# Reshaping a minibinder against succinate dehydrogenase

Our target is succinate dehydrogenase from Actibacterium.

Target sequence: MRRLAALFVGALALSGCDVANGIAEQTTRDLAKQTVNGVVEQRFPGANVAPYTDCVIDNASTQEILTLAGEAVSGSPSQKAVETVVEIAARPEATKCLTQAALSSFVG

Starting binder: NELEEIIEELEEEGEELIGEVLEEDEEYRELAKKILKFLFQFHLMLFEDILDNMDDDEESEERAKKIAKIIIKAFKEDVKYVKEQVKEYFKKN

A model of the two together, with the target as the first chain:
């Protein structure tokens, strides 16, 4: 029952909250990726769209991730999903990501 | 028909911005334009899908105009960023 025991109890409590949030976010993010892939592939058939999907997902809000994840269950992207992707992709951080992906694709 | 005008206006604005890329080095200019054409086409093709699924009413026109404004405002910043990134790429290579 020493200093090590107190640190262990504290770490366990914090880890429990962090793990639960991390698992839920990762699962939802994977579903949102499925939706974004569906949207992008319809416009770029035969291309490797994964880098562009990642750019959109990495710059989406938590609420937008939830919206996109819910679309994956329906099996095909709705107009709301497409509009969400457009709004995210127009953000400066997303555009920087897309630019880097395109530059890498074109040169190398 | 009004939705068609919105998309045509967006296309013209995007092409005008790409055409204003003024890099002295031909390689810099052509790479920057190629990236900008890709970025614009990415947004434009998604926008066309949105318009194809909209009703032909006033609320839909308002939403389409709002989305087009978002795209072109972001694209104006993209022009600056892409020119910088192309210069940086050629500095490394």
């Amino acid at each position: 029952m020493r200093r090590l025991a107190a640190l262990f109890v504290g770490a366990l409590a914090l880890s429990g909250c962090d793990v639960a949030n991390g698992i839920a976010e990762q699962t939802t993010r994977d579903l949102a990726k499925q939706t974004v892939n569906g949207v992008v592939e319809q416009r770029f058939p035969g291309a490797n769209v994964a880098p562009y999907t990642d750019c959109v997902i990495d710059n989406a809000s938590t609420q937008e991730i939830l919206t996109l994840a819910g679309e994956a269950v329906s099996g095909s992207p709705s107009q709301k999903a497409v509009e969400t992707v457009v709004e995210i992709a127009a953000r400066p951080e997303a555009t920087k990501c897309l630019t880097q992906a395109a530059l890498s694709s074109f040169v190398g | 028909n009004e939705l068609e005008e919105i998309i045509e206006e967006l296309e013209e604005e995007g092409e005008e911005l790409i055409g204003e890329v003024l890099e002295e080095d031909e390689e810099y200019r052509e790479l920057a334009k190629k990236i900008l054409k890709f970025l614009f086409q990415f947004h434009l093709m998604l926008f066309e899908d949105i318009l194809d699924n909209m009703d032909d009413d006033e609320e839909s026109e308002e939403r389409a105009k709002k989305i087009a404004k978002i795209i072109i405002k972001a694209f104006k910043e993209d022009v600056k960023y892409v020119k910088e990134q192309v210069k940086e790429y050629f500095k490394k290579n």

Every structure and binding effect here is computed, not measured.

## Round 1

Once glycine is introduced in place of Met45, the design becomes a tighter binder in the prediction. On our second helix, methionine lies against the target's Arg43 and Phe44. Glycine gives up that packing, but a backbone hydrogen bond forms with Arg43, and our Glu48 gains a salt bridge to the same arginine. Perhaps removing bulk lets these polar groups meet. This design becomes the parent, the one we build on.

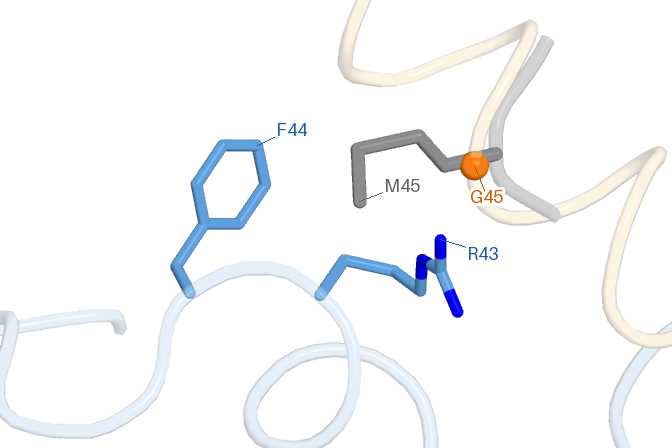
Glycine (new, orange) in place of Met45 (old, gray), with the target's Arg43 and Phe44 in blue. Dashes in these pictures mark polar contacts in a single prediction; the text counts only contacts that most of the models share.

## Round 2

Per the model, leucine in place of Arg63, with tryptophan in place of Ala74, probably impairs recognition severely. Both sit on our third helix. Leucine loses the salt bridge to target Glu83, while tryptophan touches only target Ala90, as alanine does. Our Glu48 also loses its bridge. Lost charge pairing or crowding could be responsible, and we keep the parent.

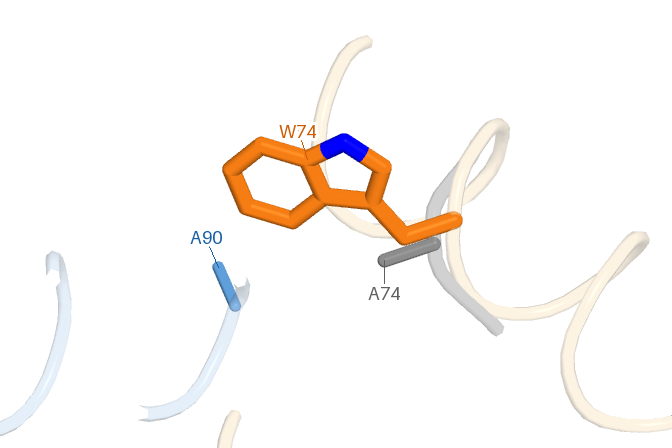
Tryptophan in place of Ala74 by target Ala90, with the old binder overlaid on the new pose.

## Round 3

With leucine in place of Glu77, one would expect tighter binding than the parent's. This third-helix glutamate has no lasting contact, whereas leucine rests on the target's Pro92 and Thr95, and our Tyr81 joins it there. A nonpolar side chain plausibly suits the proline ring and threonine methyl group. We carry it forward.

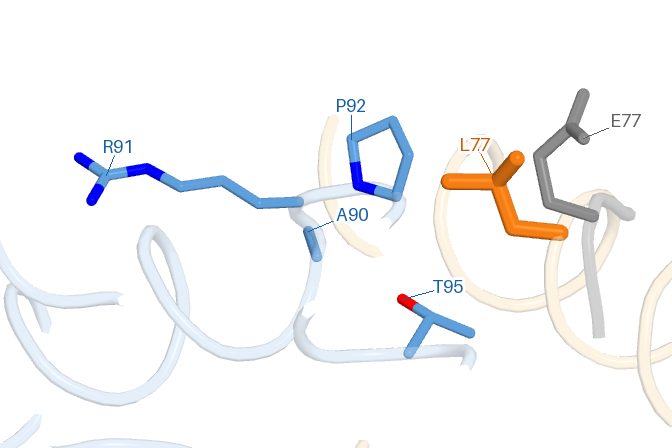
Leucine in place of Glu77, near target Pro92 and Thr95.

## Round 4

As a variant of the parent, valine in place of Ile50 is predicted to bind about equally well. Shortening this second-helix side chain loses target Gln79 but preserves contact with target Val82 and Glu83, which apparently suffices. Isoleucine stays.

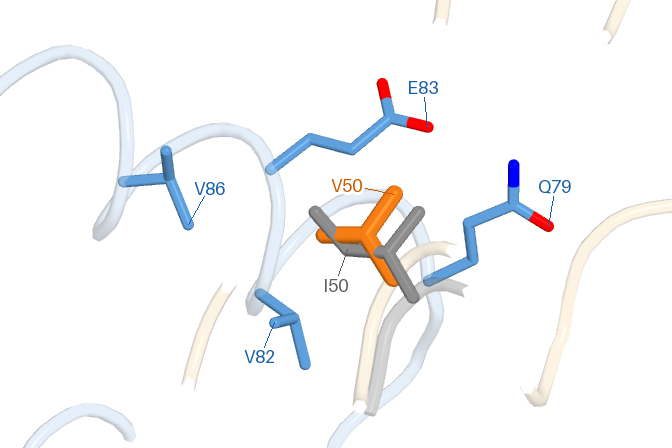
Valine in place of Ile50, with target Gln79, Val82, Glu83 and Val86.

## Round 5

In the calculations, tryptophan in place of Leu31 appears to compromise binding badly. From our second helix, leucine touches the target's Leu103 and Val107; tryptophan keeps Val107 but trades Leu103 for Phe106. The broad ring may fit this hydrophobic patch poorly, though that swap hardly explains so large a drop. We keep leucine.

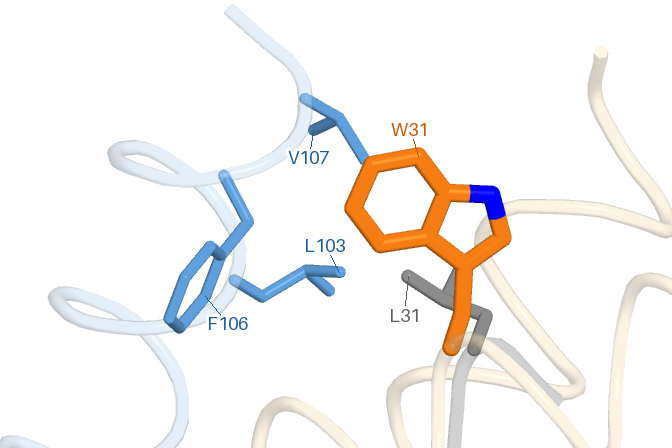
Tryptophan in place of Leu31, beside target Leu103, Phe106 and Val107.

## Round 6

Once we put methionine in place of Phe38 and proline in place of Ile50, predicted binding weakens. Methionine retains target Ala102 and Phe106 but loses the aromatic Phe44 and Tyr52. Proline loses target Val82 and Glu83 and, lacking a backbone amide hydrogen, may disturb our second helix. We cannot separate the two effects, and we take neither change.

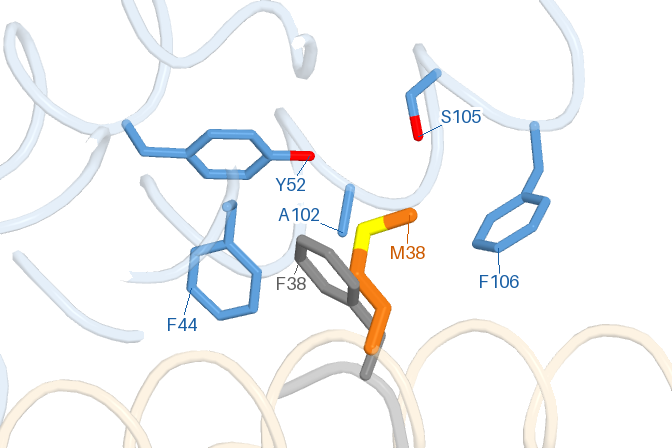
Methionine in place of Phe38, among target Phe44, Tyr52, Ala102 and Phe106.

## Round 7

Per the model, methionine in place of Gln85 probably leaves recognition intact. On our third helix, glutamine hydrogen-bonds to the target's backbone at Lys96 and Gln100. Methionine cannot donate such bonds, but lies along target Lys96, Thr99 and Gln100, so packing may compensate. The parent stands.

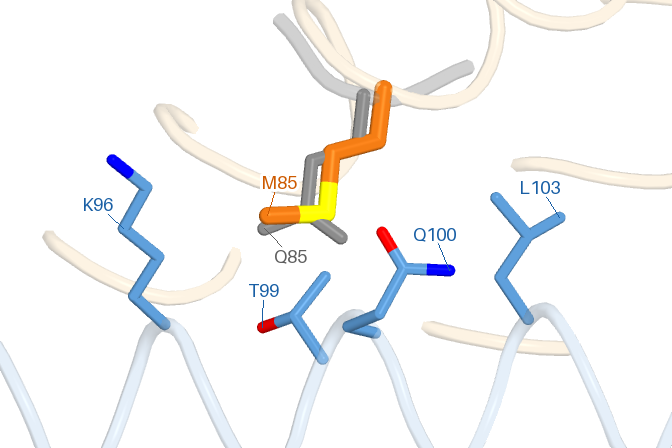
Methionine in place of Gln85, with target Lys96, Thr99 and Gln100.

## Round 8

One would expect serine in place of Gly45 to bind about as tightly as the parent. By now glycine only grazes target Arg43, and serine makes fuller contact without a clear benefit. Think back to methionine here: a small residue may be all we need. We stay with glycine.

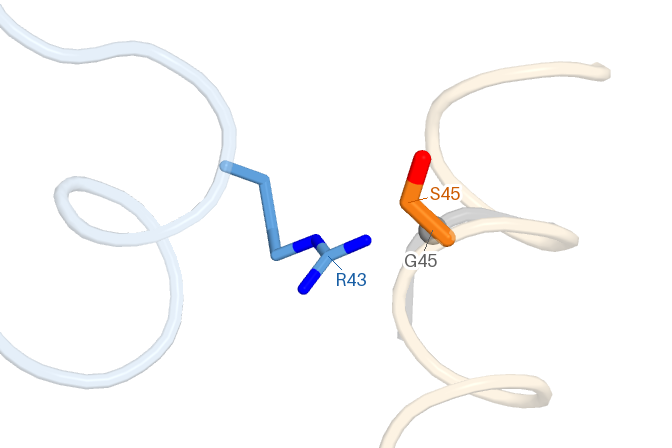
Serine in place of Gly45, next to target Arg43.

## Round 9

The variant with glutamate in place of Lys34 is modelled as an equally effective binder. Either second-helix side chain leans on target Phe106. Since we have reversed the charge, the contact likely depends on the carbon stem they share. Lysine remains.

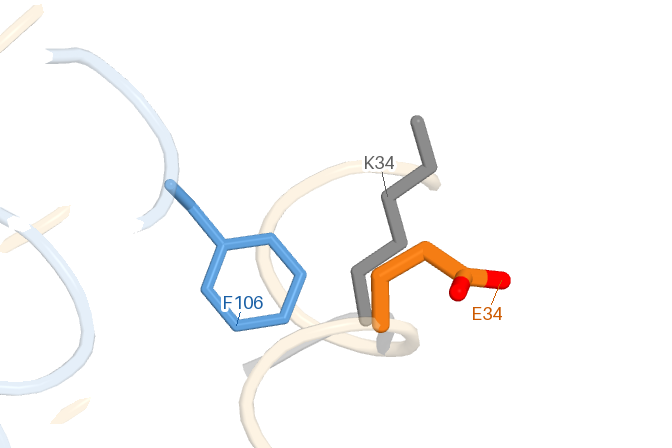
Glutamate in place of Lys34, beside target Phe106.

## Round 10

Tryptophan in place of His43, together with methionine in place of Asn53, appears to boost computed binding. Both original second-helix residues merely brush the target. Now tryptophan covers the target's Val86, Ala89 and Ala90, while methionine reaches its Ser78, Gln79 and Val82. Larger, more hydrophobic side chains seem to cover underused surface, although we cannot credit either alone. Both enter the parent.

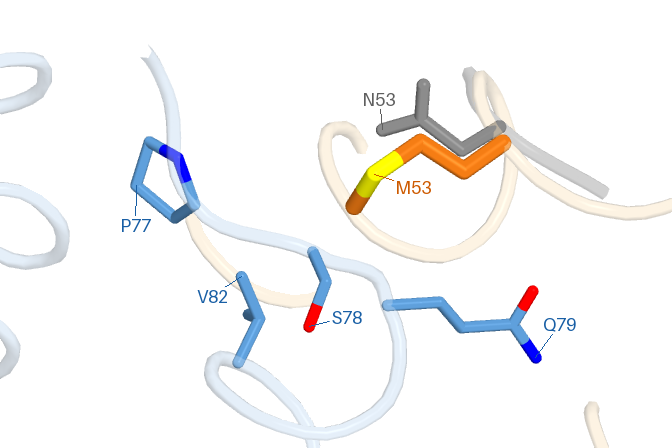
Methionine in place of Asn53, with target Pro77, Ser78, Gln79 and Val82.

## Round 11

Once we have histidine in place of Phe42 and valine in place of Leu46, the modelled binder becomes weaker. In the middle of our second helix, position 42 loses target Val40 and position 46 loses target Val82; both now touch target Arg43. Together, a more polar ring and a shorter branch probably cover these valines less well. We drop both.

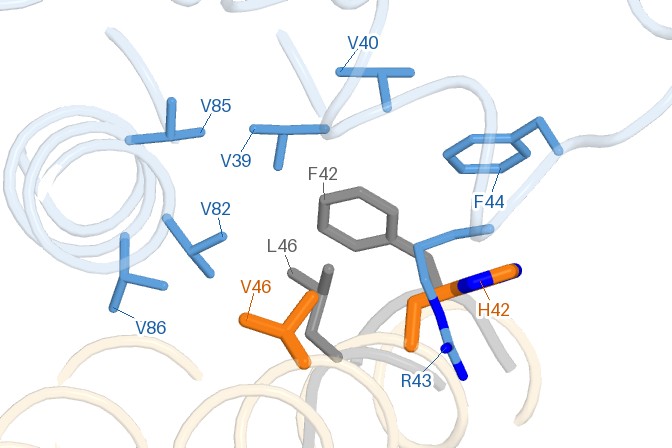
Histidine in place of Phe42 and valine in place of Leu46, near target Val40, Arg43, Phe44, Val82 and Val86.

## Round 12

Per the model, isoleucine in place of Asp78 probably impairs recognition. From our third helix, aspartate meets target Thr95 and Thr99; isoleucine keeps only Thr99. Other binder residues gain contacts, yet the design suffers, perhaps because those threonine hydroxyls prefer a polar neighbor. Aspartate stays.

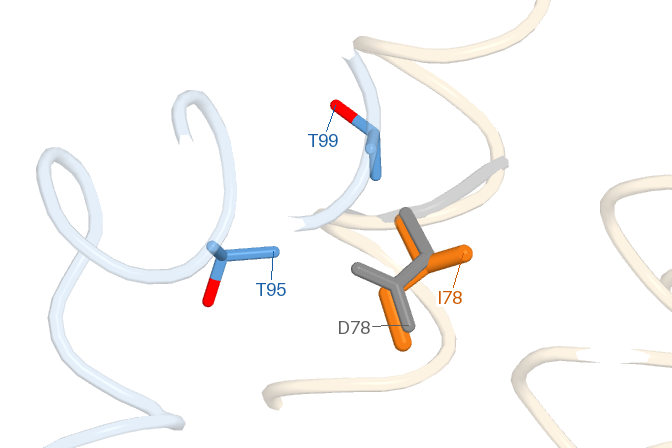
Isoleucine in place of Asp78, by target Thr95 and Thr99.

## Round 13

With valine in place of Ile67 and alanine in place of Ile71, one would expect weaker binding than the parent's. Position 67 loosens its contact with target Glu83, and position 71 loses its light touch on target Val86. Trimming our third helix may leave gaps at the interface or within the binder. We retain both isoleucines.

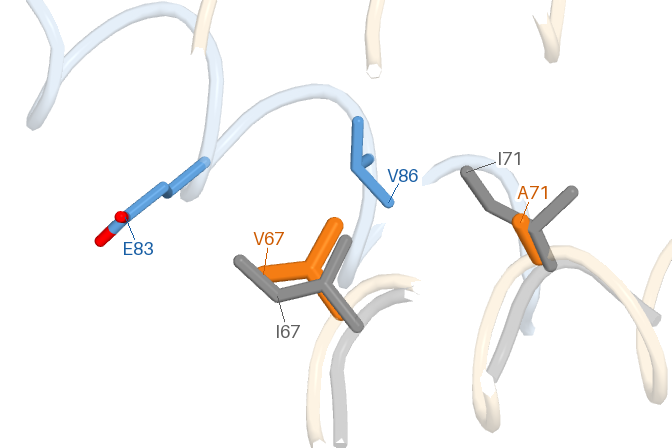
Valine in place of Ile67 and alanine in place of Ile71, with target Glu83 and Val86.

## Round 14

The variant with phenylalanine in place of Leu39 and serine in place of Ala74 is a weaker predicted binder. On our second helix, phenylalanine exchanges target Ala102 for Leu98. On the third, serine keeps target Ala90 and adds a hydrogen bond to Thr95. These contacts do not explain the decline. The parent is unchanged.

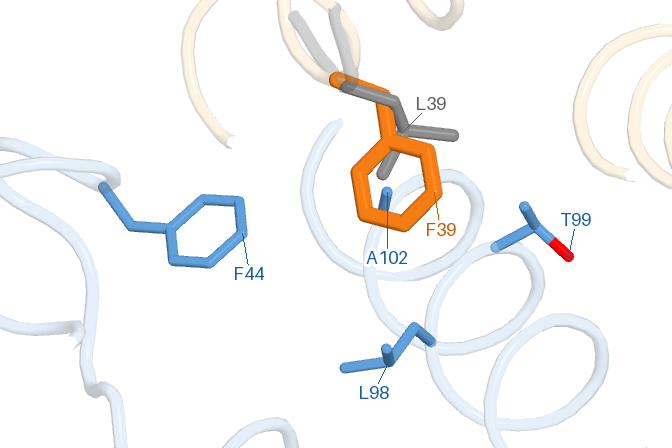
Phenylalanine in place of Leu39, among target Phe44, Leu98, Thr99 and Ala102.

## Round 15

In the calculations, leucine in place of Ile35 appears neutral. Both reach from our second helix to target Leu103 and Phe106, and leucine adds Ala102. Hydrophobic bulk seems to matter more here than branching. We keep isoleucine.

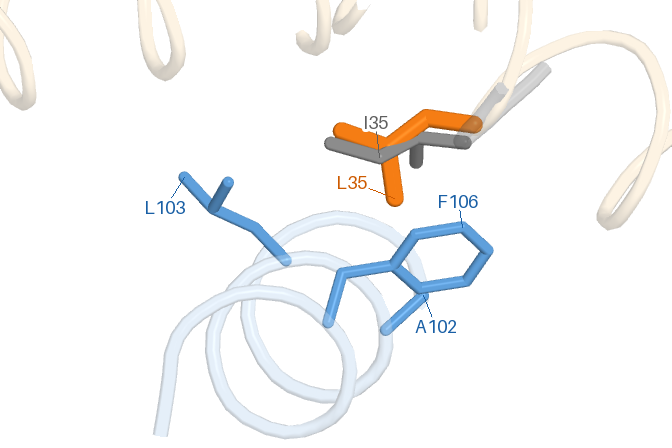
Leucine in place of Ile35, near target Ala102, Leu103 and Phe106.

## Round 16

Once we introduce isoleucine in place of Phe38 and alanine in place of our own Val82, predicted binding tightens. Isoleucine keeps target Phe44 and Phe106 but releases Tyr52 and Ala102, while alanine, on our third helix, only skims target Thr99. Meanwhile, our Leu31 shifts from target Val107 to Leu103 and Phe106, and our Ile35 gains target Thr99. Perhaps the smaller pair lets its neighbors settle. We keep both changes.

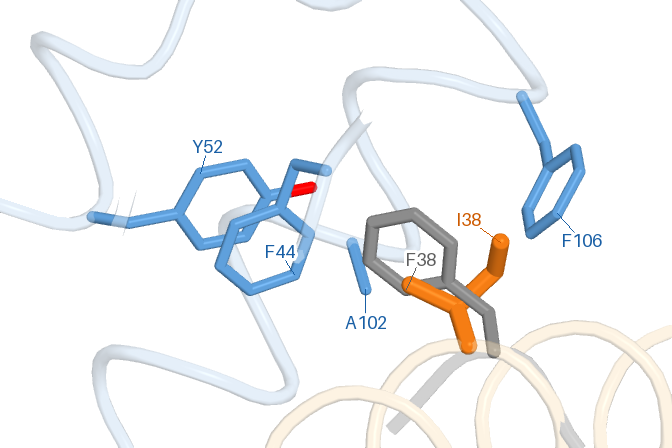
Isoleucine in place of Phe38, with target Phe44, Tyr52, Ala102 and Phe106.

## What this target wants

That gives us our best design, carrying Ile38, Trp43, Gly45, Met53, Leu77 and Ala82. It is predicted to bind far better than the start, with a confidently modelled interface.

Final binder: NELEEIIEELEEEGEELIGEVLEEDEEYRELAKKILKILFQFWLGLFEDILDMMDDDEESEERAKKIAKIIIKAFKLDVKYAKEQVKEYFKKN

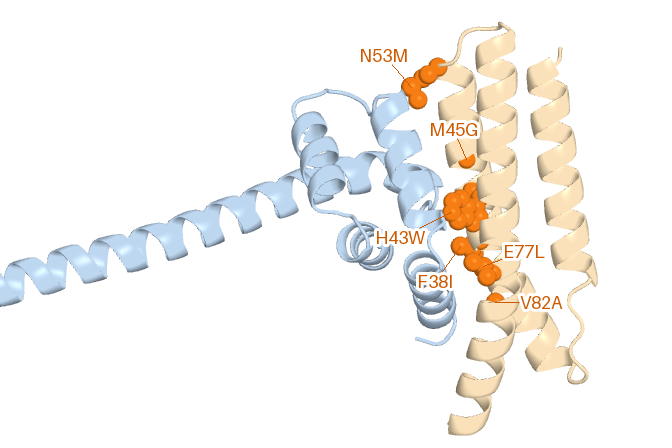
The final complex, with the target pale blue, the binder pale orange and changed side chains as orange spheres.

So what do the predictions favor? First, a hydrophobic face on our second helix. Our Leu31, Ile35 and Ile38 gather around target Phe106, our Phe42 and Leu46 cover the target's valines, and our Trp43 and Met53 extend that surface. Position 45 does best small.

Second, they favor mixed chemistry on our third helix: nonpolar Leu77 against target Pro92, polar Asp78 by target Thr95 and Thr99, and small Ala82, tested only alongside Ile38. Salt bridges join our Asp49 to target Arg43 and our Arg63 to target Glu83.

Finally, they tolerate some variation at binder positions 34, 35, 50 and 85, but argue against tryptophan at 31 and isoleucine at 78. With less certainty, because these changes come in pairs, they also discourage losing Arg63, replacing Ala74, putting proline at 50, enlarging Leu39, or shrinking the hydrophobic side chains at 42, 46, 67 and 71.